Mutating a nanobody against the S1 domain of exoribonuclease 2

Our starting design is a 126-residue nanobody that lays its CDR3 loop along a strand of its target, the S1 motif domain of exoribonuclease 2 from Buchnera aphidicola subsp. Baizongia pistaciae. All structures and outcomes here are model predictions, and experiments might show otherwise.

The target: KNSFNAEIIDVFRSGIRVRSLKNGANIFIPSSFLHNIRNELLCHQDQGIVYINDKKMYSVSDIIQVKLINIRTQTRNLIGKPV

The starting nanobody: QVQLVESGGGSVQAGGSLRLSCAASGNTSRVRSYGWFRQAPGKEREGVAALRIALGSTYYADSVKGRFTVSLDNAKNTVYLQMNSLKPEDTALYYCAASRLVQFYGPLKPEDVQYWGQGTQVTVSA

The predicted pose of the binder on its target:
């Protein structure tokens, strides 16, 4: 209802950038919204893969369902969270 | 580019069991979830089970919880639906589905399916 499908475009150490399949909007998902235990999470930028407990969980080109959380007014970035 | 072929359907008396198989072939490298749907005459296609590969989790419709089990054999690229304690209401054409969707809330929806099988008939007599 308040969620939508998005494609993972980039992996950064700080999180992932996704693009909404609904309207093309770019949305950032902070790494803390991918997993709540930092030492279990690895956002591998060069591989384009997010690992949780050494298991590949997300990669560039994967589709995930997300919801919007907030809009960062300073950068006008959309912030989202996996559902 | 992904072909899904179901098998294992047939006729059974109420209370019986059937195991459906779905062989996936072609380029499955981007398949991230599988599901089973069914459609009875005059009704809309409904999702009955889903499996999210990376998460290792499953979802079942309330009408089949405790009776149906979805599983995946990665070595064979084959998805199974074990159907126990079958009821006449389970009579339907059953479809295997494959999706690129890694993570989603609730059931796999038809609009999120990229590949469908042709279906296999399950008939449960009283």
């Amino acid at each position: 209802k308040n969620s939508f499908n998005a494609e993972i475009i980039d992996v950064f150490r700080s999180g992932i950038r996704v693009r909404s399949l609904k309207n093309g909007a770019n949305i950032f998902i902070p790494s803390s919204f991918l997993h709540n235990i930092r030492n279990e999470l690895l956002c591998h930028q060069d591989q384009g893969i997010v690992y949780i407990n050494d298991k590949k969980m997300y990669s560039v080109s994967d589709i995930i369902q997300v919801k919007l959380i907030n809009i960062r007014t300073q950068t006008r970035n959309l912030i989202g969270k996996p559902v | 580019q992904v072909q899904l072929v179901e098998s294992g359907g047939g006729s059974v008396q109420a209370g019986g069991s059937l195991r459906l198989s779905c062989a996936a072939s072609g380029n499955t490298s981007r398949v991230r979830s599988y599901g089973w749907f069914r459609q009875a005459p005059g009704k809309e296609r409904e999702g009955v089970a889903a499996l999210r590969i990376a998460l290792g989790s499953t979802y079942y419709a309330d009408s089949v919880k405790g009776r149906f089990t979805v599983s995946l054999d990665n070595a064979k690229n084959t998805v199974y639906l074990q159907m126990n304690s079958l009821k006449p209401e389970d009579t339907a054409l059953y479809y295997c589905a494959a999706s690129r969707l890694v993570q989603f809330y609730g059931p796999l929806k038809p609009e999120d399916v990229q590949y469908w099988g042709q279906g296999t008939q399950v008939t449960v007599s009283a």

Numbering is sequential along each chain, with no antibody scheme. CDR3 residues 100 to 105 run along the target's I63, I64 and Q65, mixing backbone hydrogen bonds with side-chain packing. The binder's R32 forms a salt bridge with target D62, its L55 rests on M57, and its D112 hydrogen-bonds to N5. Each round mutates the best design so far, the parent.

How would you rate Q103F, in CDR3? Very harmful to binding, most likely. The glutamine hydrogen-bonds to target Y58 and the backbones of Q65 and V83. Phenylalanine has no polar side-chain groups, which may be why the variant finds no reliable placement.

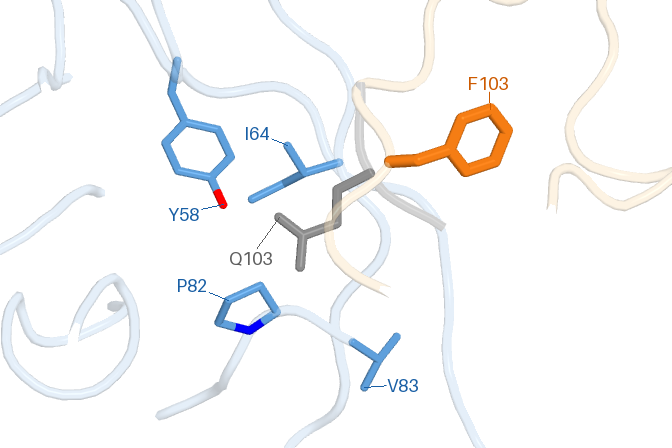
Q103F near target Y58, I64 and V83, with the old side chain gray, the new one orange and the target blue. Here and below, any dashes link polar atoms that lie close in one sampled model; only those that persist from model to model count as bonds in the text.

Would you expect V102I with D112T, both in CDR3, to bind less well than the parent? Yes, far weaker binding is predicted. V102 nestles against target Y58, D62 and I64, while D112 bonds to N5. The pair leaves the complex uncertain, and either extra bulk at 102 or shorter polar reach at 112 could be responsible.

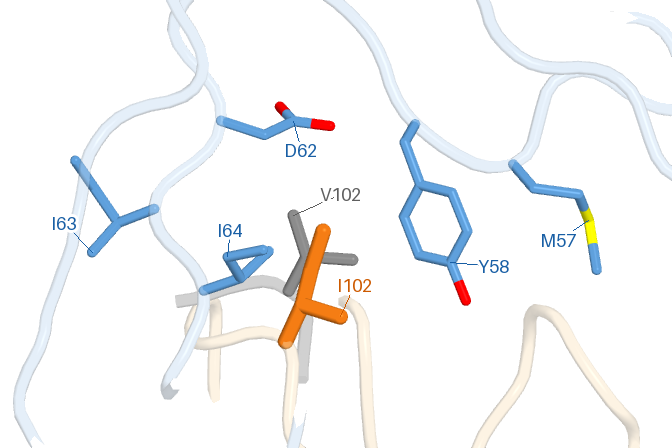
V102I beside target Y58, D62, I63 and I64.

Would L101F with Q103H help or hurt? Hurt, and badly, by prediction. The binder's L101 lies on target I63 and I64, and Q103 makes several hydrogen bonds. Two rigid rings may fit this stretch poorly, but with no dependable structure we cannot apportion blame.

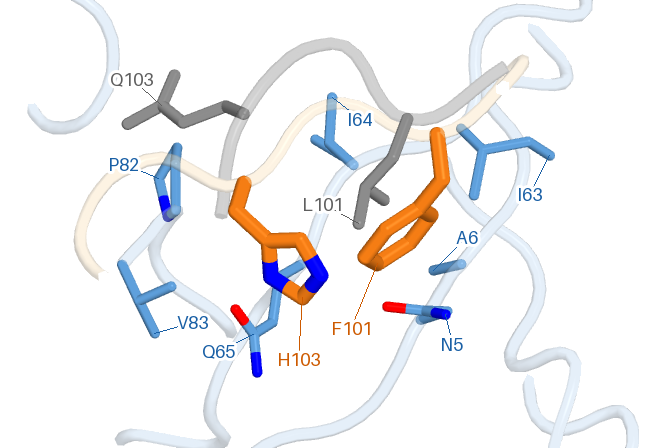
L101F and Q103H, laid onto the parent's pose, near target I63, I64 and Q65.

Can L55Q in CDR2, together with L101F, out-bind the parent? No, it is predicted to fall far short. One mutation puts a polar amide where leucine meets target M57, and the other again brings a ring to I63 and I64. No convincing arrangement emerges, though L101F remains untested alone.

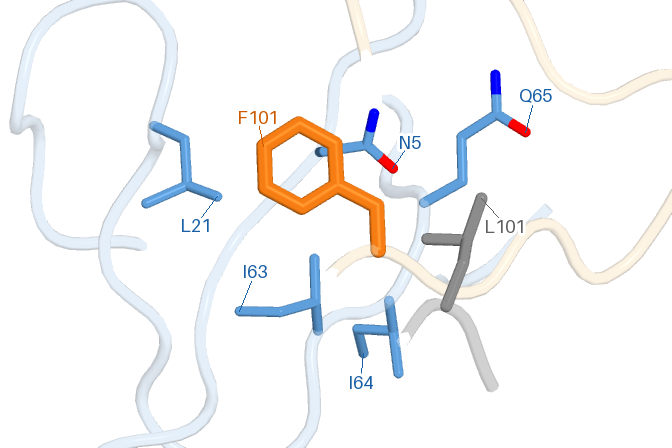
L101F near target N5, I63, I64 and Q65.

What do you make of R32Y in CDR1, with L101E and D112L? Very harmful, the model says. Together they remove the charge that pairs with target D62, put a carboxylate beside two isoleucines, and take away the polar partner of N5. Any of these might explain why the binder no longer docks convincingly.

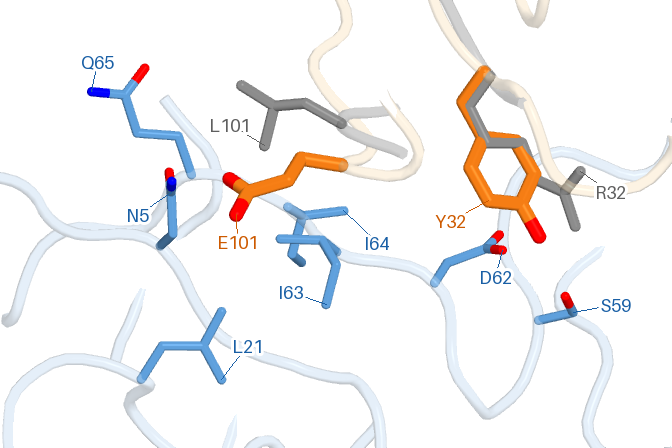
R32Y and L101E, laid onto the parent's pose, near target D62, I63 and I64.

Should F104W, in CDR3, bind less well than the parent? No, better binding is anticipated. Both rings lie against target Q65, so the contacts do not explain the gain, although the larger indole may cover more surface. F104W is carried forward.

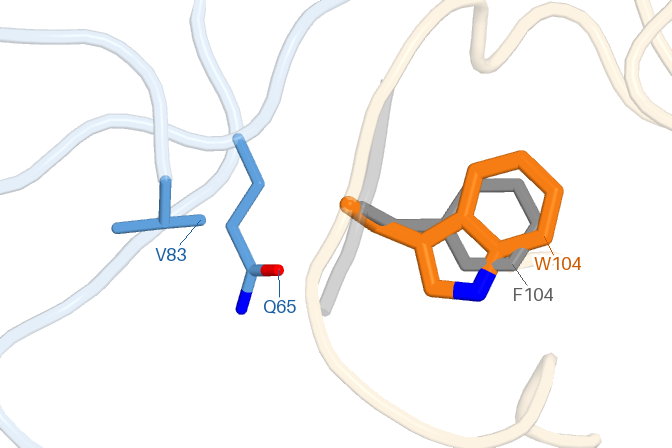
F104W beside target Q65 and V83.

Does D112N help or hurt? It is predicted to hurt. Asparagine keeps the hydrogen bond to target N5 while giving up the negative charge. The contact is unchanged and leaves the loss unexplained, and the parent keeps D112.

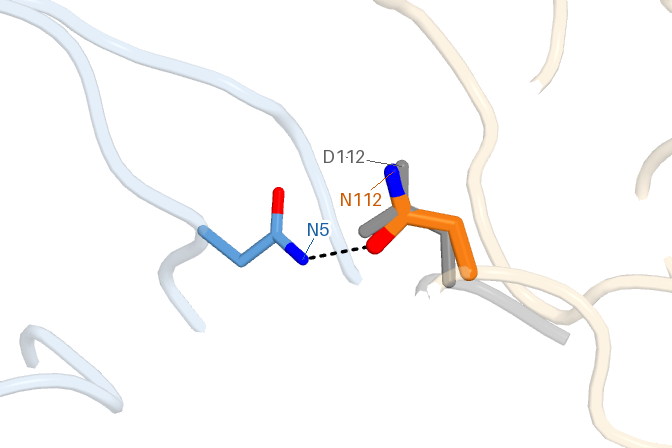
D112N beside target N5.

Can L101I beat the parent? No, its computed binding is far worse. Isoleucine is just as hydrophobic as the leucine on target I63 and I64, but branches closer to the backbone. In this parent, that small difference is enough to leave the placement unresolved.

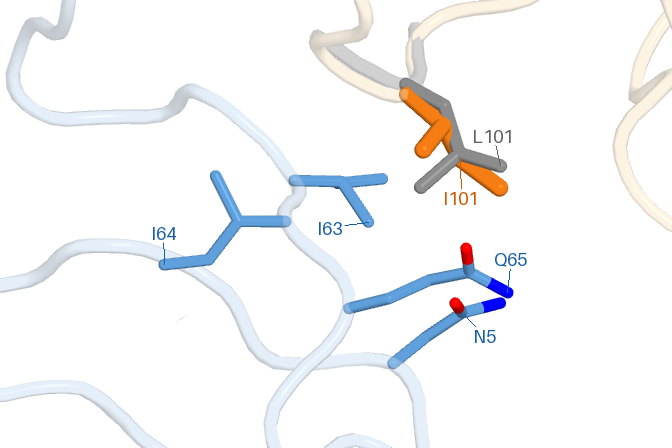
L101I near target N5, I63, I64 and Q65.

How would you rate D112T on its own? Very harmful, most likely. The model finds no trustworthy complex, perhaps because threonine's short, branched side chain cannot reach target N5 as aspartate and asparagine do. This mutation could therefore account for the second round without V102I.

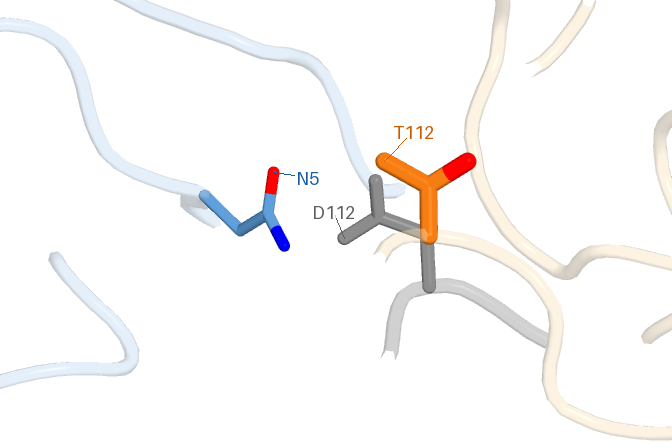
D112T beside target N5.

Would you anticipate weaker binding from A54V, in CDR2, with L101I? Yes, that is the prediction. The binder's A54 has a backbone hydrogen bond to target K55 and sits on M57, whereas valine only grazes them. I101 merely brushes N5, I63 and Q65. Elsewhere, the binder's Q103 loses its bond to Y58 and its backbone pairing with Q65, though it bonds to Q65 another way, and W104 moves to M57 and Y58. The loop appears to have slipped.

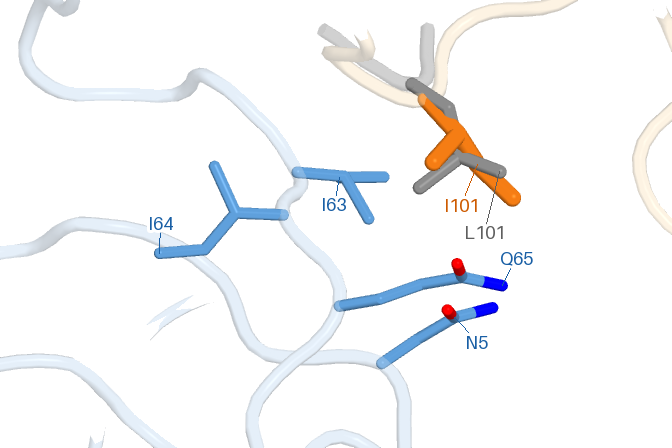
L101I, made alongside A54V, near target N5, I63, I64 and Q65.

Would L101I, W104F and D112N together help or hurt? They are predicted to help, and this variant becomes the parent. I101 sits on target I63 and I64, and N112 bonds to both N5 and Q65. The restored F104 leaves Q65 for a largely hydrophobic patch of L34, Y58, P82 and V83, pairing backbones with V83.

The binder's V102 also gains a backbone bond to Q65, and its R30 a salt bridge to D62, while R100 loses S61 and I63 and R32 stops packing against D62. Since L101I and D112N each fared worse alone beside W104, the gain seems to belong to the combination and its reseated loop.

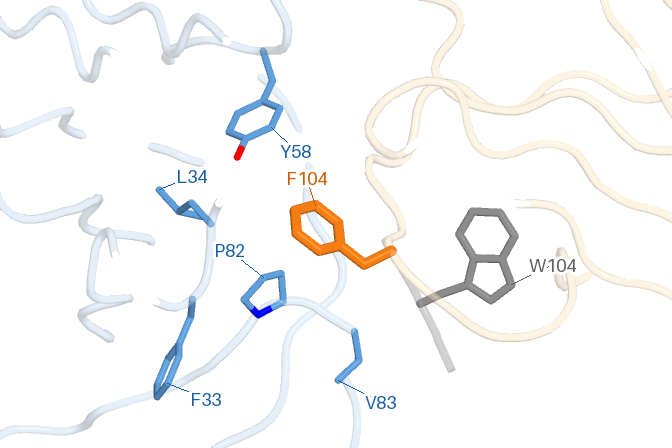
W104F, with the old binder laid onto the new pose, among target L34, Y58, P82 and V83.

Can Y105F with N112Q out-bind this parent? No, it is expected to fall far behind. The binder's Y105, resting on target V83, loses its hydroxyl, and the amide that bonds to N5 and Q65 moves one carbon further out. The complex becomes uncertain, and we cannot separate the two effects.

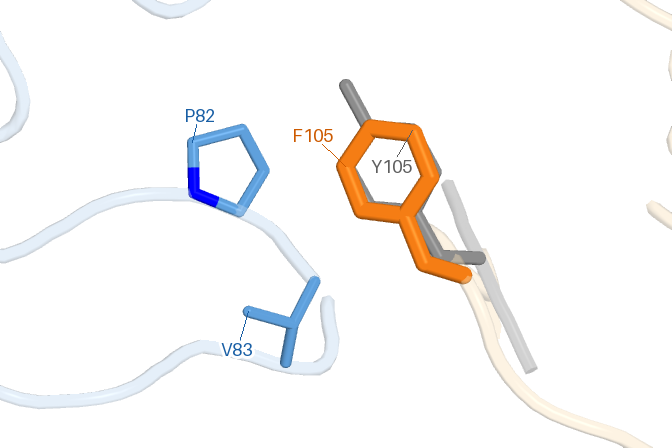
Y105F, laid onto the parent's pose, near target P82 and V83.

What is your verdict on R52M with A54V, both in CDR2? Beneficial, most likely, and both are carried forward. Binder position 52 makes no lasting contact either way. V54 extends alanine's contact with target M57 to Y58, and the binder's R32 gains a hydrogen bond to the M57 backbone. Fuller hydrophobic packing is a plausible reason, but R52M may contribute, and valine did not pack this way in round ten.

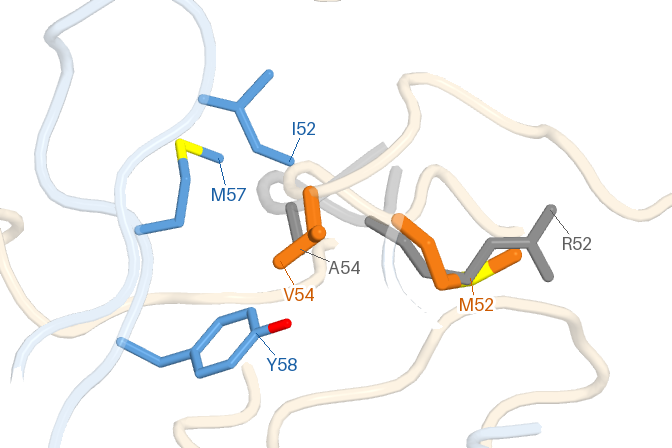
A54V and R52M near target I52, M57 and Y58.

Would you expect R30K in CDR1, with K109P in CDR3, to bind less well? No, comparable binding is anticipated, and the parent stays. Lysine preserves the salt bridge to target D62. Proline gives up a hydrogen bond to target S3 and only skims Q65, which suggests that bond is dispensable.

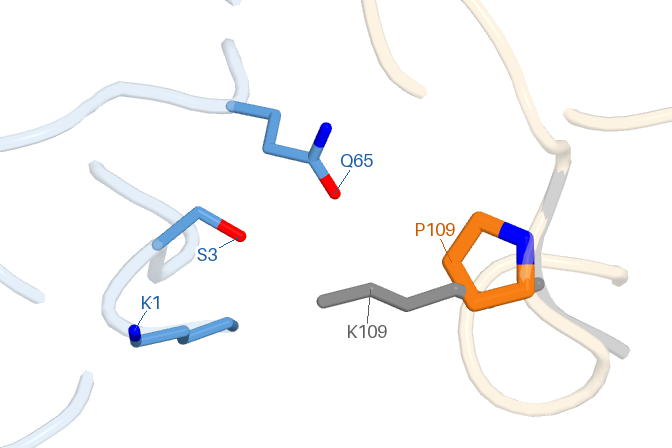
K109P near target K1, S3 and Q65.

Do I101L and P107G, both in CDR3, help or hurt? They hurt greatly, by prediction. Leucine still lies on target I63 and I64 and adds Q65, and position 107 has no stable contact either way. Yet the binder shifts. Starting contacts with target K55, M57 and S61 return, while the binder's R32 loses M57, V54 loses Y58, and V102 loses its backbone bond to Q65. Isoleucine and proline may help hold the loop in its newer position.

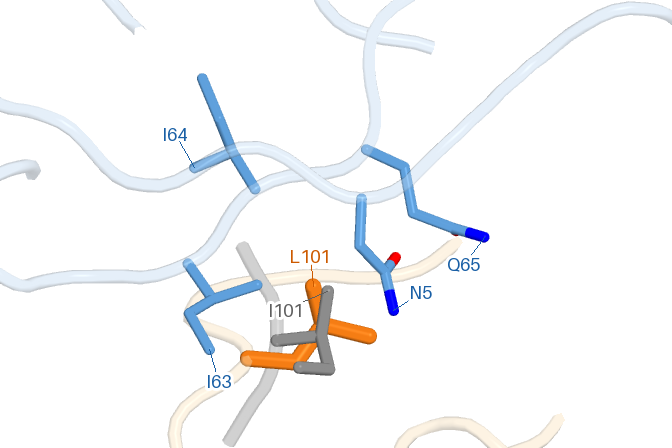
I101L near target N5, I63, I64 and Q65.

Can R32S, I53V and F104R together out-bind the parent? No, they are predicted to fall short. S32 abandons target D62 and M57, and V53 loses a faint touch on M57. R104 keeps P82 and V83 and hydrogen-bonds to Y58 and the L34 backbone, but no longer packs against L34. The binder's V54 also leaves Y58 as its L55 settles on M57. The new bonds apparently do not repay the lost salt bridge and packing.

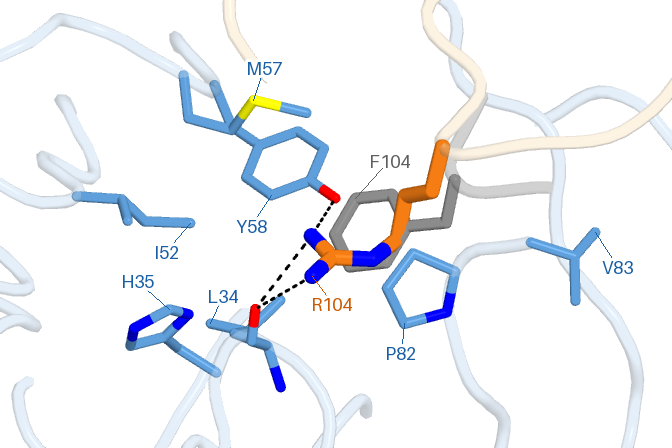
F104R among target L34, Y58, P82 and V83.

How would you rate V54A with L55G? Very harmful, most likely. Alanine trims the side chain covering target M57 and Y58, and glycine removes a leucine that just reaches L34. Lost packing or a floppier CDR2 could explain why no credible complex appears.

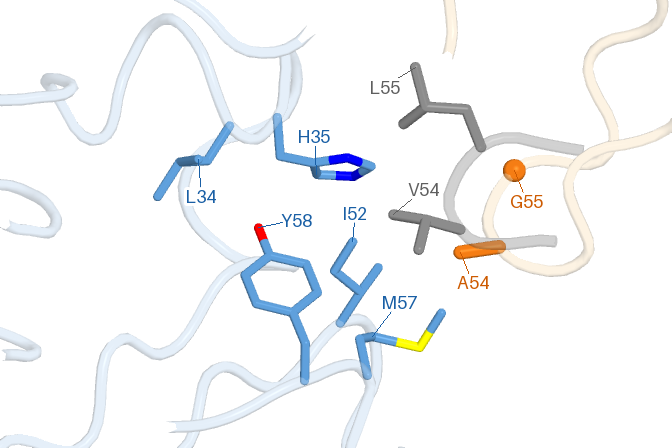
V54A and L55G, laid onto the parent's pose, near target L34, M57 and Y58.

The best design overall comes from round thirteen and carries R52M, A54V, L101I and D112N. It is predicted to bind far better than the start, with a confidently modelled interface.

Its sequence: QVQLVESGGGSVQAGGSLRLSCAASGNTSRVRSYGWFRQAPGKEREGVAALMIVLGSTYYADSVKGRFTVSLDNAKNTVYLQMNSLKPEDTALYYCAASRIVQFYGPLKPENVQYWGQGTQVTVSA

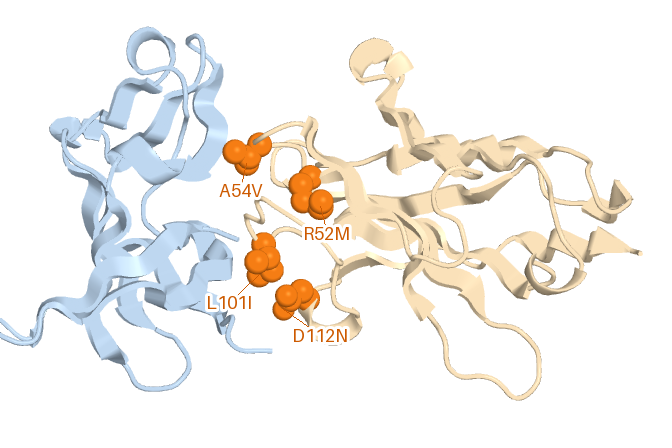
The final complex, with the target pale blue, the binder pale orange and the side chains that differ from the start as orange spheres.

So what does this target want? The predictions favor a CDR3 that pairs its backbone with target I63, Q65 and V83. Along it, they favor isoleucine at binder position 101 and valine at 102 against the hydrophobic strand, glutamine at 103 against Q65, phenylalanine at 104 on L34, P82 and V83, and tyrosine at 105 on V83. Around that core, they favor positive charges at 30 and 32 for target D62, valine at 54 on M57 and Y58, and a short polar partner for N5 at 112.

They disfavor phenylalanine at 103 and threonine at 112, each harmful alone. Designs with a ring or charge at 101, without arginine at 32, or with 54 and 55 trimmed also fare poorly, though only combinations were tried. Context matters throughout, since the predictions favor I101 and N112 together alongside F104, but neither one alone alongside W104.